The target was ribonuclease P protein component 2 from Candidatus Bathyarchaeota, a subunit of the enzyme that trims precursor tRNAs.

Target sequence: MPVREARRRYLMFQIVSEVGPGEKTLEEAIIRGILTLYGLKVLSQANPQLIEYDVKEKMGILRCSHTQLRQVRASLAYITSLEGLPASIQVKGVSGTLRALRRRSQSFTRPTPSSTSISVP

The site was rich in arginine. Target helices supplied L69, R70, R73, R99, A100, R103 and R104, strands supplied R9, V94 and S95, and loops added R4, R7, H66, G96 and T97. The starting design, a 79-residue minibinder, faced this surface with helices 1 and 5.

Starting binder sequence: SPGSEEFEEAYLDMADDAADYAKANGISFEELKADRGLTERIMAILAAKNGAFIEVFAALMSSPELYKEFMEDLEDYMQ

Predicted starting complex, target first:
């Protein structure tokens, strides 16, 4: 039986700000937040990765190790500015699978337009 | 409370633990899907060992919608 060294958590987040930062800026801000609060060891253990990011909707999915979920949540809350402007990052949902998380996220769920049916009884 | 961070964390941990338990005992997802009694017994075993799972177990037994979602997550974990 394979032994999972770290279970994964997927956090759906919404950036609340007048500006939508670029993907690289957001990644650097998340990494810096974790480093500032918890240091390099926690950053390495958390292994945060930006799986998806929609700049227009200011929404995305961050992956991390389950044992650092609490620290990652705190680090996101610690961010109060992006690109020099006020910002906050709100976690909208957490799941152990992308499929469950995508069901909750309008920006990342499969668009299933009901308009593909012209007439329905 | 099903909307709390504590409930959410316990729900996710329970799904992981159920997947690990099944794998360790040679139980496939197809067996869990076909036998709700087996799945409920595994959940009861887990809740007996971790009190944080008691509320999640109770919610799963009282909500067909939540149970279905849990089984979908469990399937993904067991792939």
């Amino acid at each position: 039986m394979p032994v999972r060294e770290a279970r994964r958590r997927y956090l759906m987040f919404q950036i609340v700000s007048e500006v939508g930062p670029g993907e690289k800026t957001l990644e650097e801000a998340i990494i810096r937040g974790i480093l500032t609060l918890y240091g390099l060891k926690v950053l390495s253990q958390a292994n945060p990765q930006l799986i998806e990011y929609d700049v227009k909707e200011k929404m995305g999915i961050l992956r991390c190790s389950h044992t650092q979920l609490r620290q990652v949540r705190a680090s996101l809350a610690y961010i109060t500015s992006l690109e020099g402007l006020p910002a906050s990052i709100q976690v909208k949902g957490v799941s152990g699978t992308l499929r469950a998380l995508r069901r909750r996220s309008q920006s990342f769920t499969r668009p299933t337009p009901s308009s593909t049916s012209i007439s329905v009884p | 409370s099903p909307g709390s961070e504590e409930f959410e964390e316990a729900y996710l941990d329970m799904a992981d633990d159920a997947a690990d338990y099944a794998k360790a005992n040679g139980i496939s997802f197809e067996e869990l899907k076909a036998d709700r009694g087996l799945t409920e017994r595994i959940m009861a075993i887990l809740a007996a060992k971790n009190g944080a799972f008691i509320e999640v177990f109770a919610a799963l037994m009282s909500s067909p919608e939540l149970y279905k979602e849990f089984m979908e997550d469990l399937e993904d974990y067991m792939q």

All structures and effects described here were computed, and none was measured experimentally. Each variant was made from the running best and compared with it.

## Variant 1: E9A

E9A was expected to leave affinity essentially unchanged. The binder's E9, in helix 1, had formed a salt bridge with target R70, whereas alanine only grazed target L69. The bridge apparently contributed little on balance, and the starting design remained the running best.

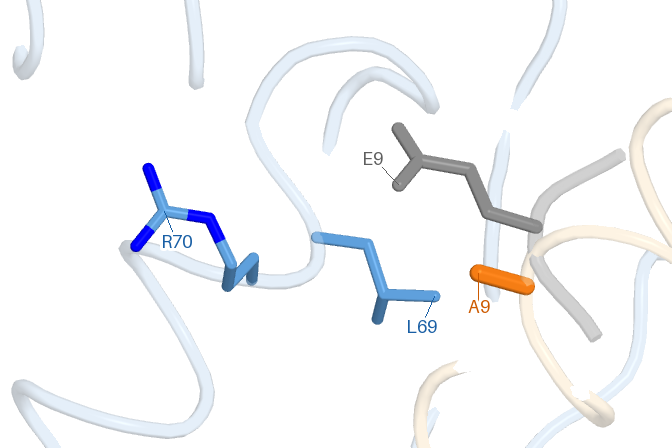
E9A near target L69 and R70, with the old side chain in gray, the new one in orange and target residues in blue. Here and below, any dashes link polar atoms that lie close in one sampled model; only those that persist from model to model count as bonds in the text.

## Variant 2: E9I

E9I was expected to enhance affinity and became the running best. Isoleucine packed against target R70, while the binder's E6 picked up a salt bridge to that arginine and E5 lost its bridge to target R73. Arginine has a hydrocarbon stem beneath its charged tip, and isoleucine probably supplied packing that alanine was too small to provide.

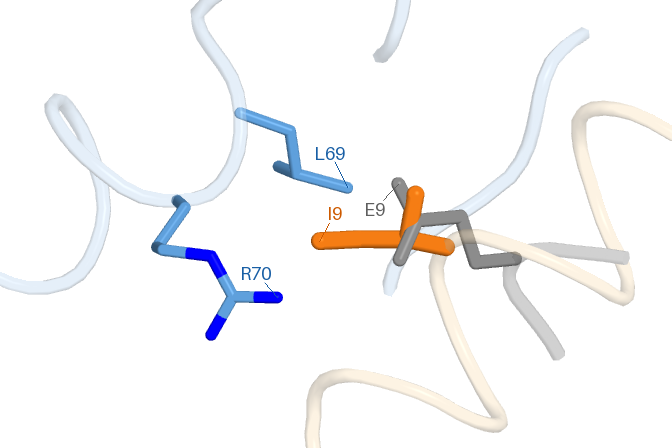
E9I beside target L69 and R70.

## Variant 3: F57K

An expected gain in affinity followed F57K, which was carried forward. Neither phenylalanine nor lysine at this helix 4 position made lasting contact with the target, so the interface offered no explanation.

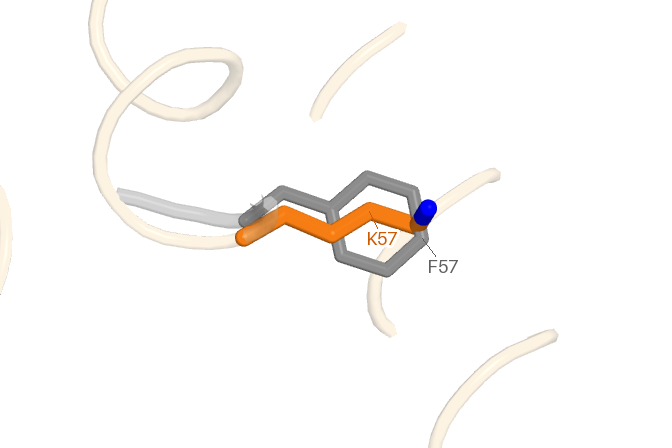
F57K, with no target residue near enough to draw.

## Variant 4: I9D+D76Y

I9D+D76Y was expected to reduce affinity sharply and was discarded. The variant could not be placed reliably on the target. Previously, the binder's I9 had packed against target R70, and D76 in helix 5 had rested on target T97 and R99, formed salt bridges with R99 and R103, and hydrogen-bonded to the A100 backbone. Losing either the nonpolar packing or that well-connected carboxylate could have been responsible.

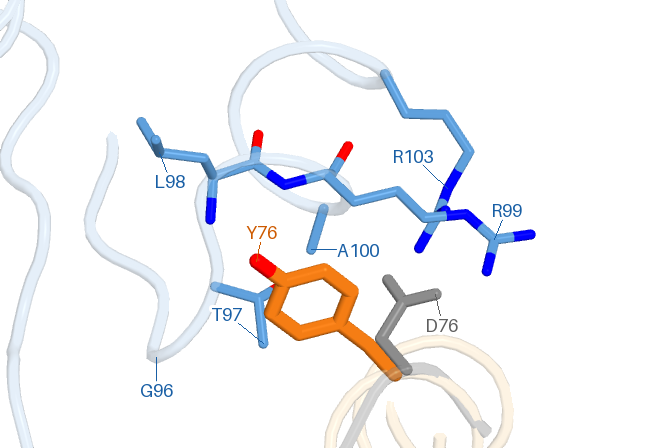
D76Y laid onto the earlier design's pose, near target T97, R99, A100 and R103.

## Variant 5: E6D+Y77K

With E6D+Y77K, affinity was expected to rise, and both swaps entered the running best. The shorter acid at binder position 6 kept the salt bridge to target R70. In helix 5, Y77 had lain against target G96 and T97 and hydrogen-bonded to the G96 backbone. Lysine retained only the G96 packing and brought its positive charge near target R9. These contacts did not account for the gain, and neither swap could be credited alone.

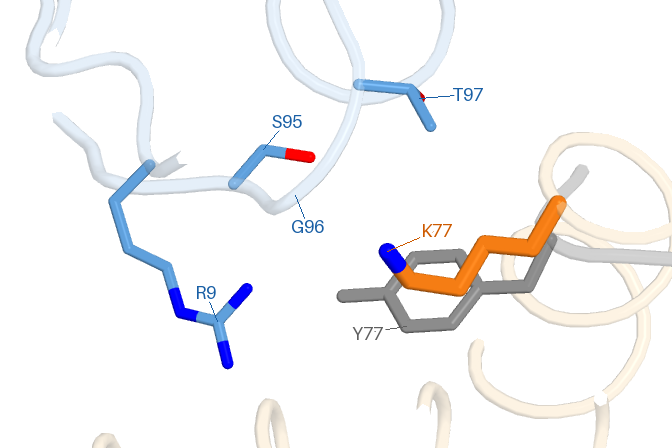
Y77K beside target R9, S95, G96 and T97.

## Variant 6: D16S+K77H

A large drop in affinity was expected for D16S+K77H, so it was set aside. Serine in helix 1 still touched target R7, but offered target R9 only a hydrogen bond where D16 had made a salt bridge. Histidine lay against target G96 and T97, without lysine's like charge near R9. The lost bridge seemed the likelier cause, though the swaps were not separated.

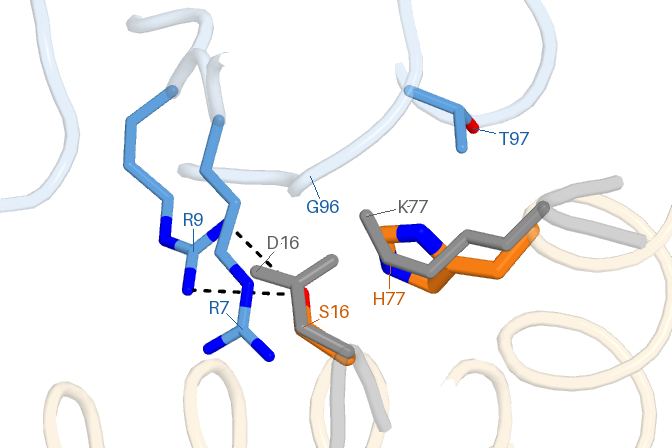
K77H and D16S with target R7, R9, G96 and T97.

## Variant 7: E5W+D16Y

E5W+D16Y was expected to reduce affinity greatly and was not kept. No dependable bound arrangement emerged. The binder's E5 had bridged to target R70 and leaned on R73, while D16 had bridged to target R9 and leaned on R7. The aromatics removed negative charge and added bulk at both places, and either effect might have disrupted helix 1's fit.

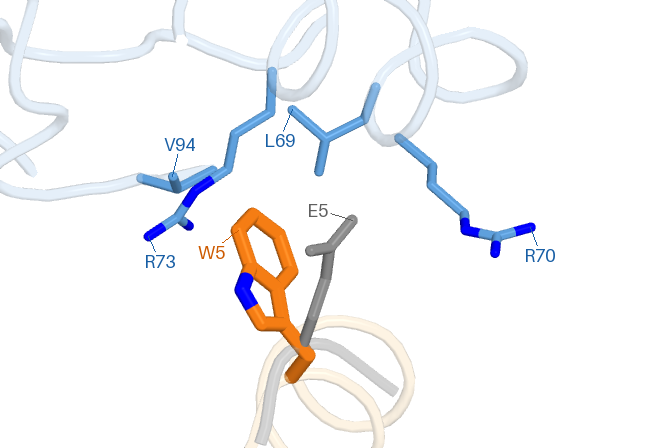
E5W near target L69, R70, R73 and V94.

## Variant 8: I9E

Restoring the original glutamate with I9E was expected to reduce affinity steeply, so isoleucine stayed. Glutamate both packed against target R70 and formed a salt bridge with it. Meanwhile, the binder's E5 moved its bridge from R70 to R73, and D76 gained a hydrogen bond to target T97. With E5 and D6 already serving R70, another acid may have crowded like charges together, although the contacts alone did not explain so large a loss.

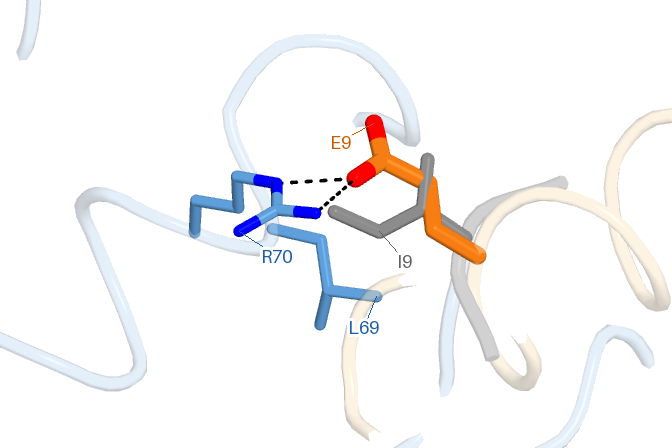
I9E beside target L69 and R70.

## Variant 9: D73E

D73E made no appreciable difference to expected affinity and was not adopted. The binder's D73, in helix 5, had formed a salt bridge with target R103. The longer glutamate instead rested on target S95, hydrogen-bonding to it and to the G96 backbone, while binder D76 gained a hydrogen bond to T97. The new contacts plausibly offset the lost bridge.

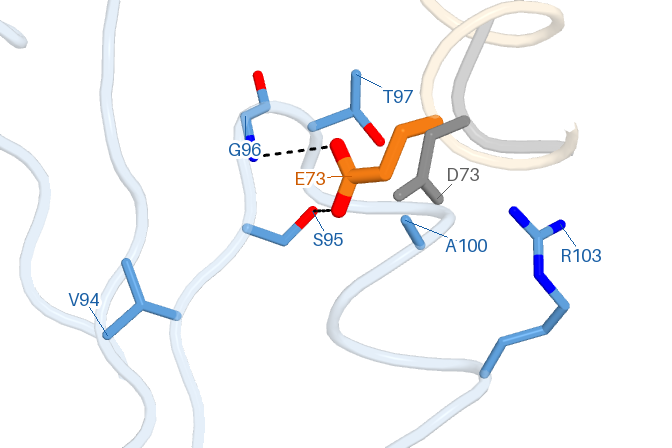
D73E among target S95, G96, T97 and R103.

## Variant 10: E8M+A24K

E8M+A24K was expected to enhance affinity, giving a new running best. In helix 1, E8 had bridged to target R73 and touched V94. Methionine packed against both, and binder E5 took over the R73 bridge. The binder's Y11 and L66 also gained contact with target I118. Position 24 stayed clear of the target before and after. A flexible nonpolar chain seemed well suited to valine and an arginine stem, but its contribution was not isolated from that of A24K.

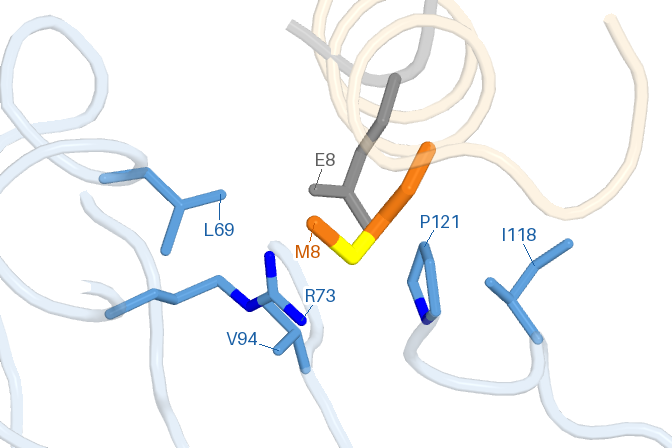
E8M with target L69, R73, V94 and I118.

## Variant 11: A48K+E65K

Affinity was expected to improve with A48K+E65K, and the pair was retained. Neither position, in helices 3 and 5 respectively, held a contact with the target before or after. The binder's Y11 and L66 lost their packing on target I118, and E69 lost its contact with target S117. The gain went unexplained, but those contacts with the target's tail appeared dispensable.

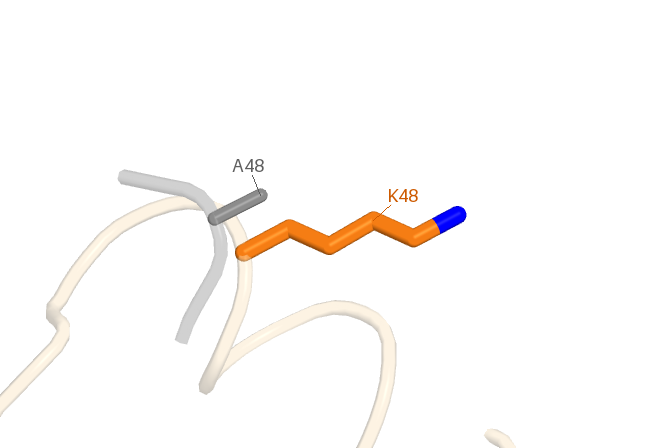
A48K, with no target residue within drawing range.

## Variant 12: D20Y+D76S

D20Y+D76S brought a large expected loss of affinity and was dropped. In helix 1, tyrosine lay against target R4 in place of D20's salt bridge to R7. Serine at binder position 76 kept only packing on target T97, giving up the bridges to R99 and R103 and the hydrogen bonds to T97 and the A100 backbone. Binder D73 also lost its R103 bridge. Charge pairing suffered on both helices, which probably explained the loss without showing which swap mattered more.

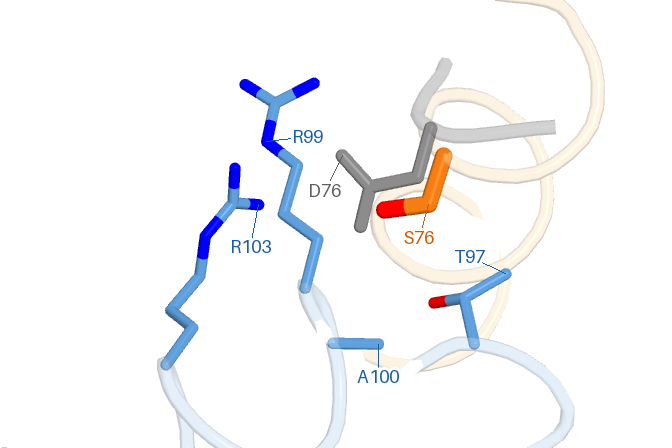
D76S near target T97, R99, A100 and R103.

## Variant 13: D20G+K77L

D20G+K77L was expected to reduce affinity, and the running best stood. Glycine made no lasting contact where D20 had bridged to target R7, and it also tends to destabilize helices. Leucine kept packing on target T97 and removed the like charge near R9, but lost the packing and backbone hydrogen bond that K77 by then made with target G96. Either swap could have contributed.

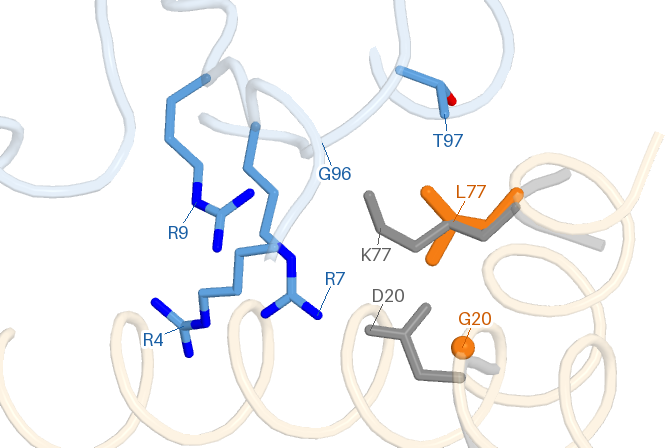
K77L and D20G with target R4, R7, R9, G96 and T97.

## Variant 14: K33R

Expected affinity held steady with K33R, which was not carried forward. This helix 2 position kept its positive charge and stayed out of the interface. The binder's M8 and Y11 gained packing on target I118, again suggesting that contact with the tail counted for little.

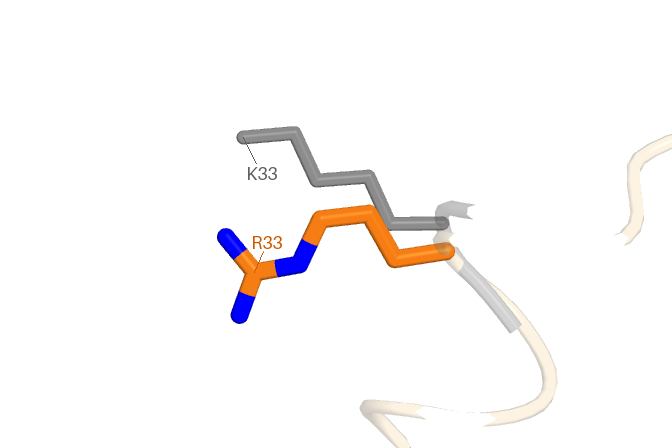
K33R, with no target residue close enough to appear.

## Variant 15: L74G

L74G was expected to have little effect on affinity, and leucine was retained. Neither residue at this helix 5 position engaged the target. Nearby, the binder's K77 lost its packing on target G96 and T97 and its hydrogen bond to the G96 backbone, which suggested that these contacts were not essential.

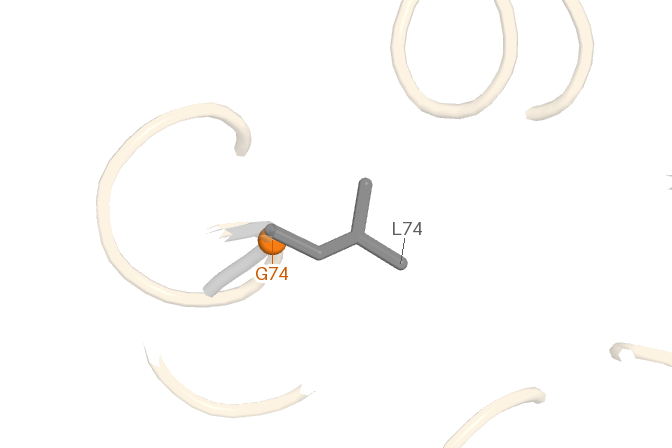
L74G, with no target residue near enough to show.

## Variant 16: E5D

E5D lowered the expected affinity and was not kept. In the running best, the binder's E5 packed against target R70 and R73 and formed salt bridges with both. Aspartate kept only the R73 bridge. With the charge unchanged, the likely problem was reach: a chain shorter by one methylene no longer served both arginines.

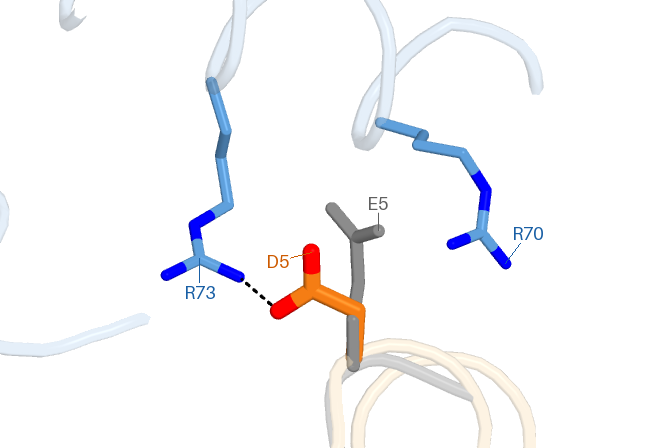
E5D with target R70 and R73.

## Variant 17: D16N+E72M

D16N+E72M was expected to reduce affinity severely and was discarded. Its position on the target was too uncertain to assign contacts. The swaps neutralized binder D16, which had bridged to target R9 and touched R7, and E72 in helix 5, which had packed against and bridged to target R103. Either lost charge might have been responsible.

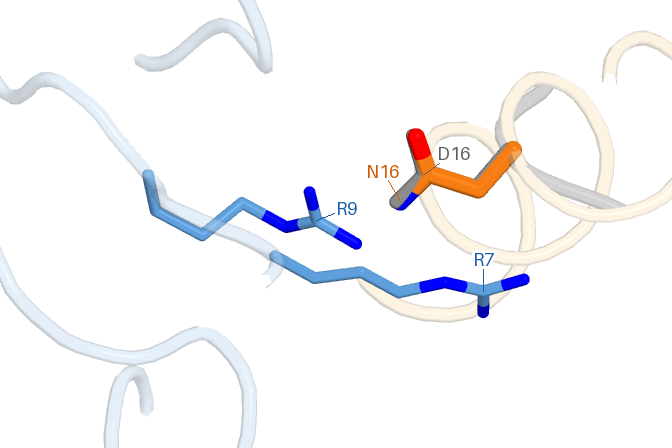
D16N laid onto the earlier design's pose, beside target R7 and R9.

## Variant 18: L12Q

For L12Q, the expected fall in affinity was large, and leucine stayed. The binder's L12, in helix 1, had nestled against target R9, V94 and S95. Glutamine lost the V94 contact but kept the others, adding a hydrogen bond from its backbone to R9 and another to the target's G96 backbone. Binder M8 also gained contact with target L69. The new bonds apparently could not repay the cost of burying a polar amide and losing nonpolar packing.

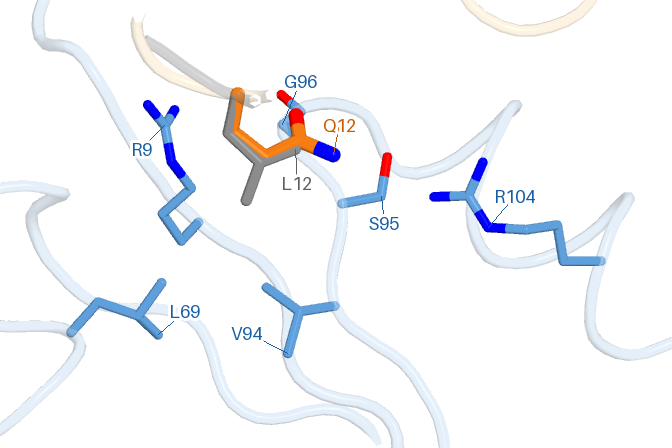
L12Q among target R9, V94, S95 and G96.

## Variant 19: D16N

D16N alone was expected to reduce affinity drastically and was not adopted. No reliable complex was obtained. Asparagine is close to aspartate in size but lacks the charge that had paired with target R9, next to R7. That charge therefore appeared critical. Its removal could account for the predicted loss with D16N+E72M, and fitted the results of the variants containing D16S and D16Y.

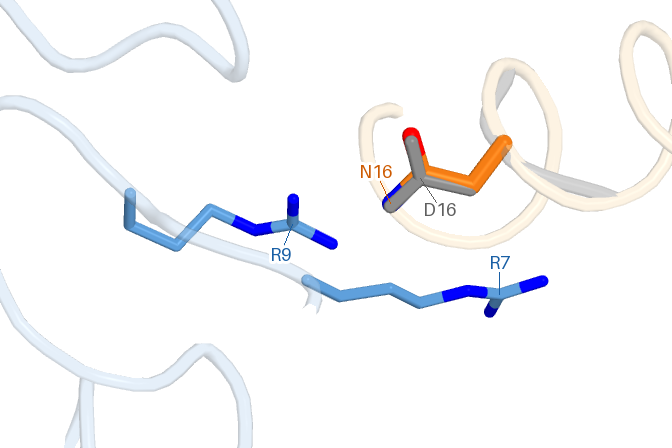
D16N placed on the earlier design's pose, near target R7 and R9.

## The overall best

The overall best came from variant 11 and carried E6D+E8M+E9I+A24K+A48K+F57K+E65K+Y77K. Its interface was modelled with confidence, and its expected affinity was far greater than that of the starting design.

Final binder sequence: SPGSEDFMIAYLDMADDAADYAKKNGISFEELKADRGLTERIMAILAKKNGAFIEVKAALMSSPKLYKEFMEDLEDKMQ

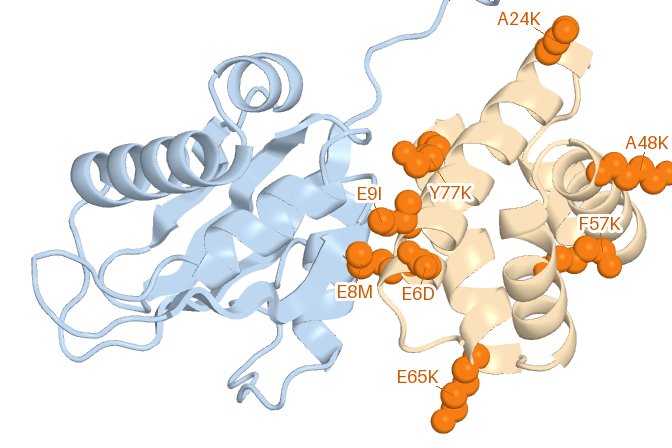
The final complex, with the target in pale blue, the binder in pale orange and side chains that differ from the start as orange spheres.

## What this target wanted

The predictions favored acids for the target's arginines, arranged around a small nonpolar patch. On binder helix 1, the clearest preferences were aspartate at 16 for target R9, a full-length glutamate at 5 for R70 and R73, leucine at 12 against V94, and isoleucine at 9 against R70. M8 extended the patch, though it was tried only in a pair. Binder D6, D13, D17 and D20 completed the pairing with target R70, R9 and R7.

On helix 5, binder E72, D73 and D76 served target R99, R103 and R104. D76 was the most extensively connected, but its replacements always came with another swap. Position 73 tolerated either acid, and K77's contacts seemed secondary. Lysines away from the site accompanied predicted gains that the contacts did not explain.

The predictions argued against neutralizing binder D16, shortening E5, making L12 polar or returning an acid to position 9. More tentatively, they discouraged removing the acids at 20 and 76.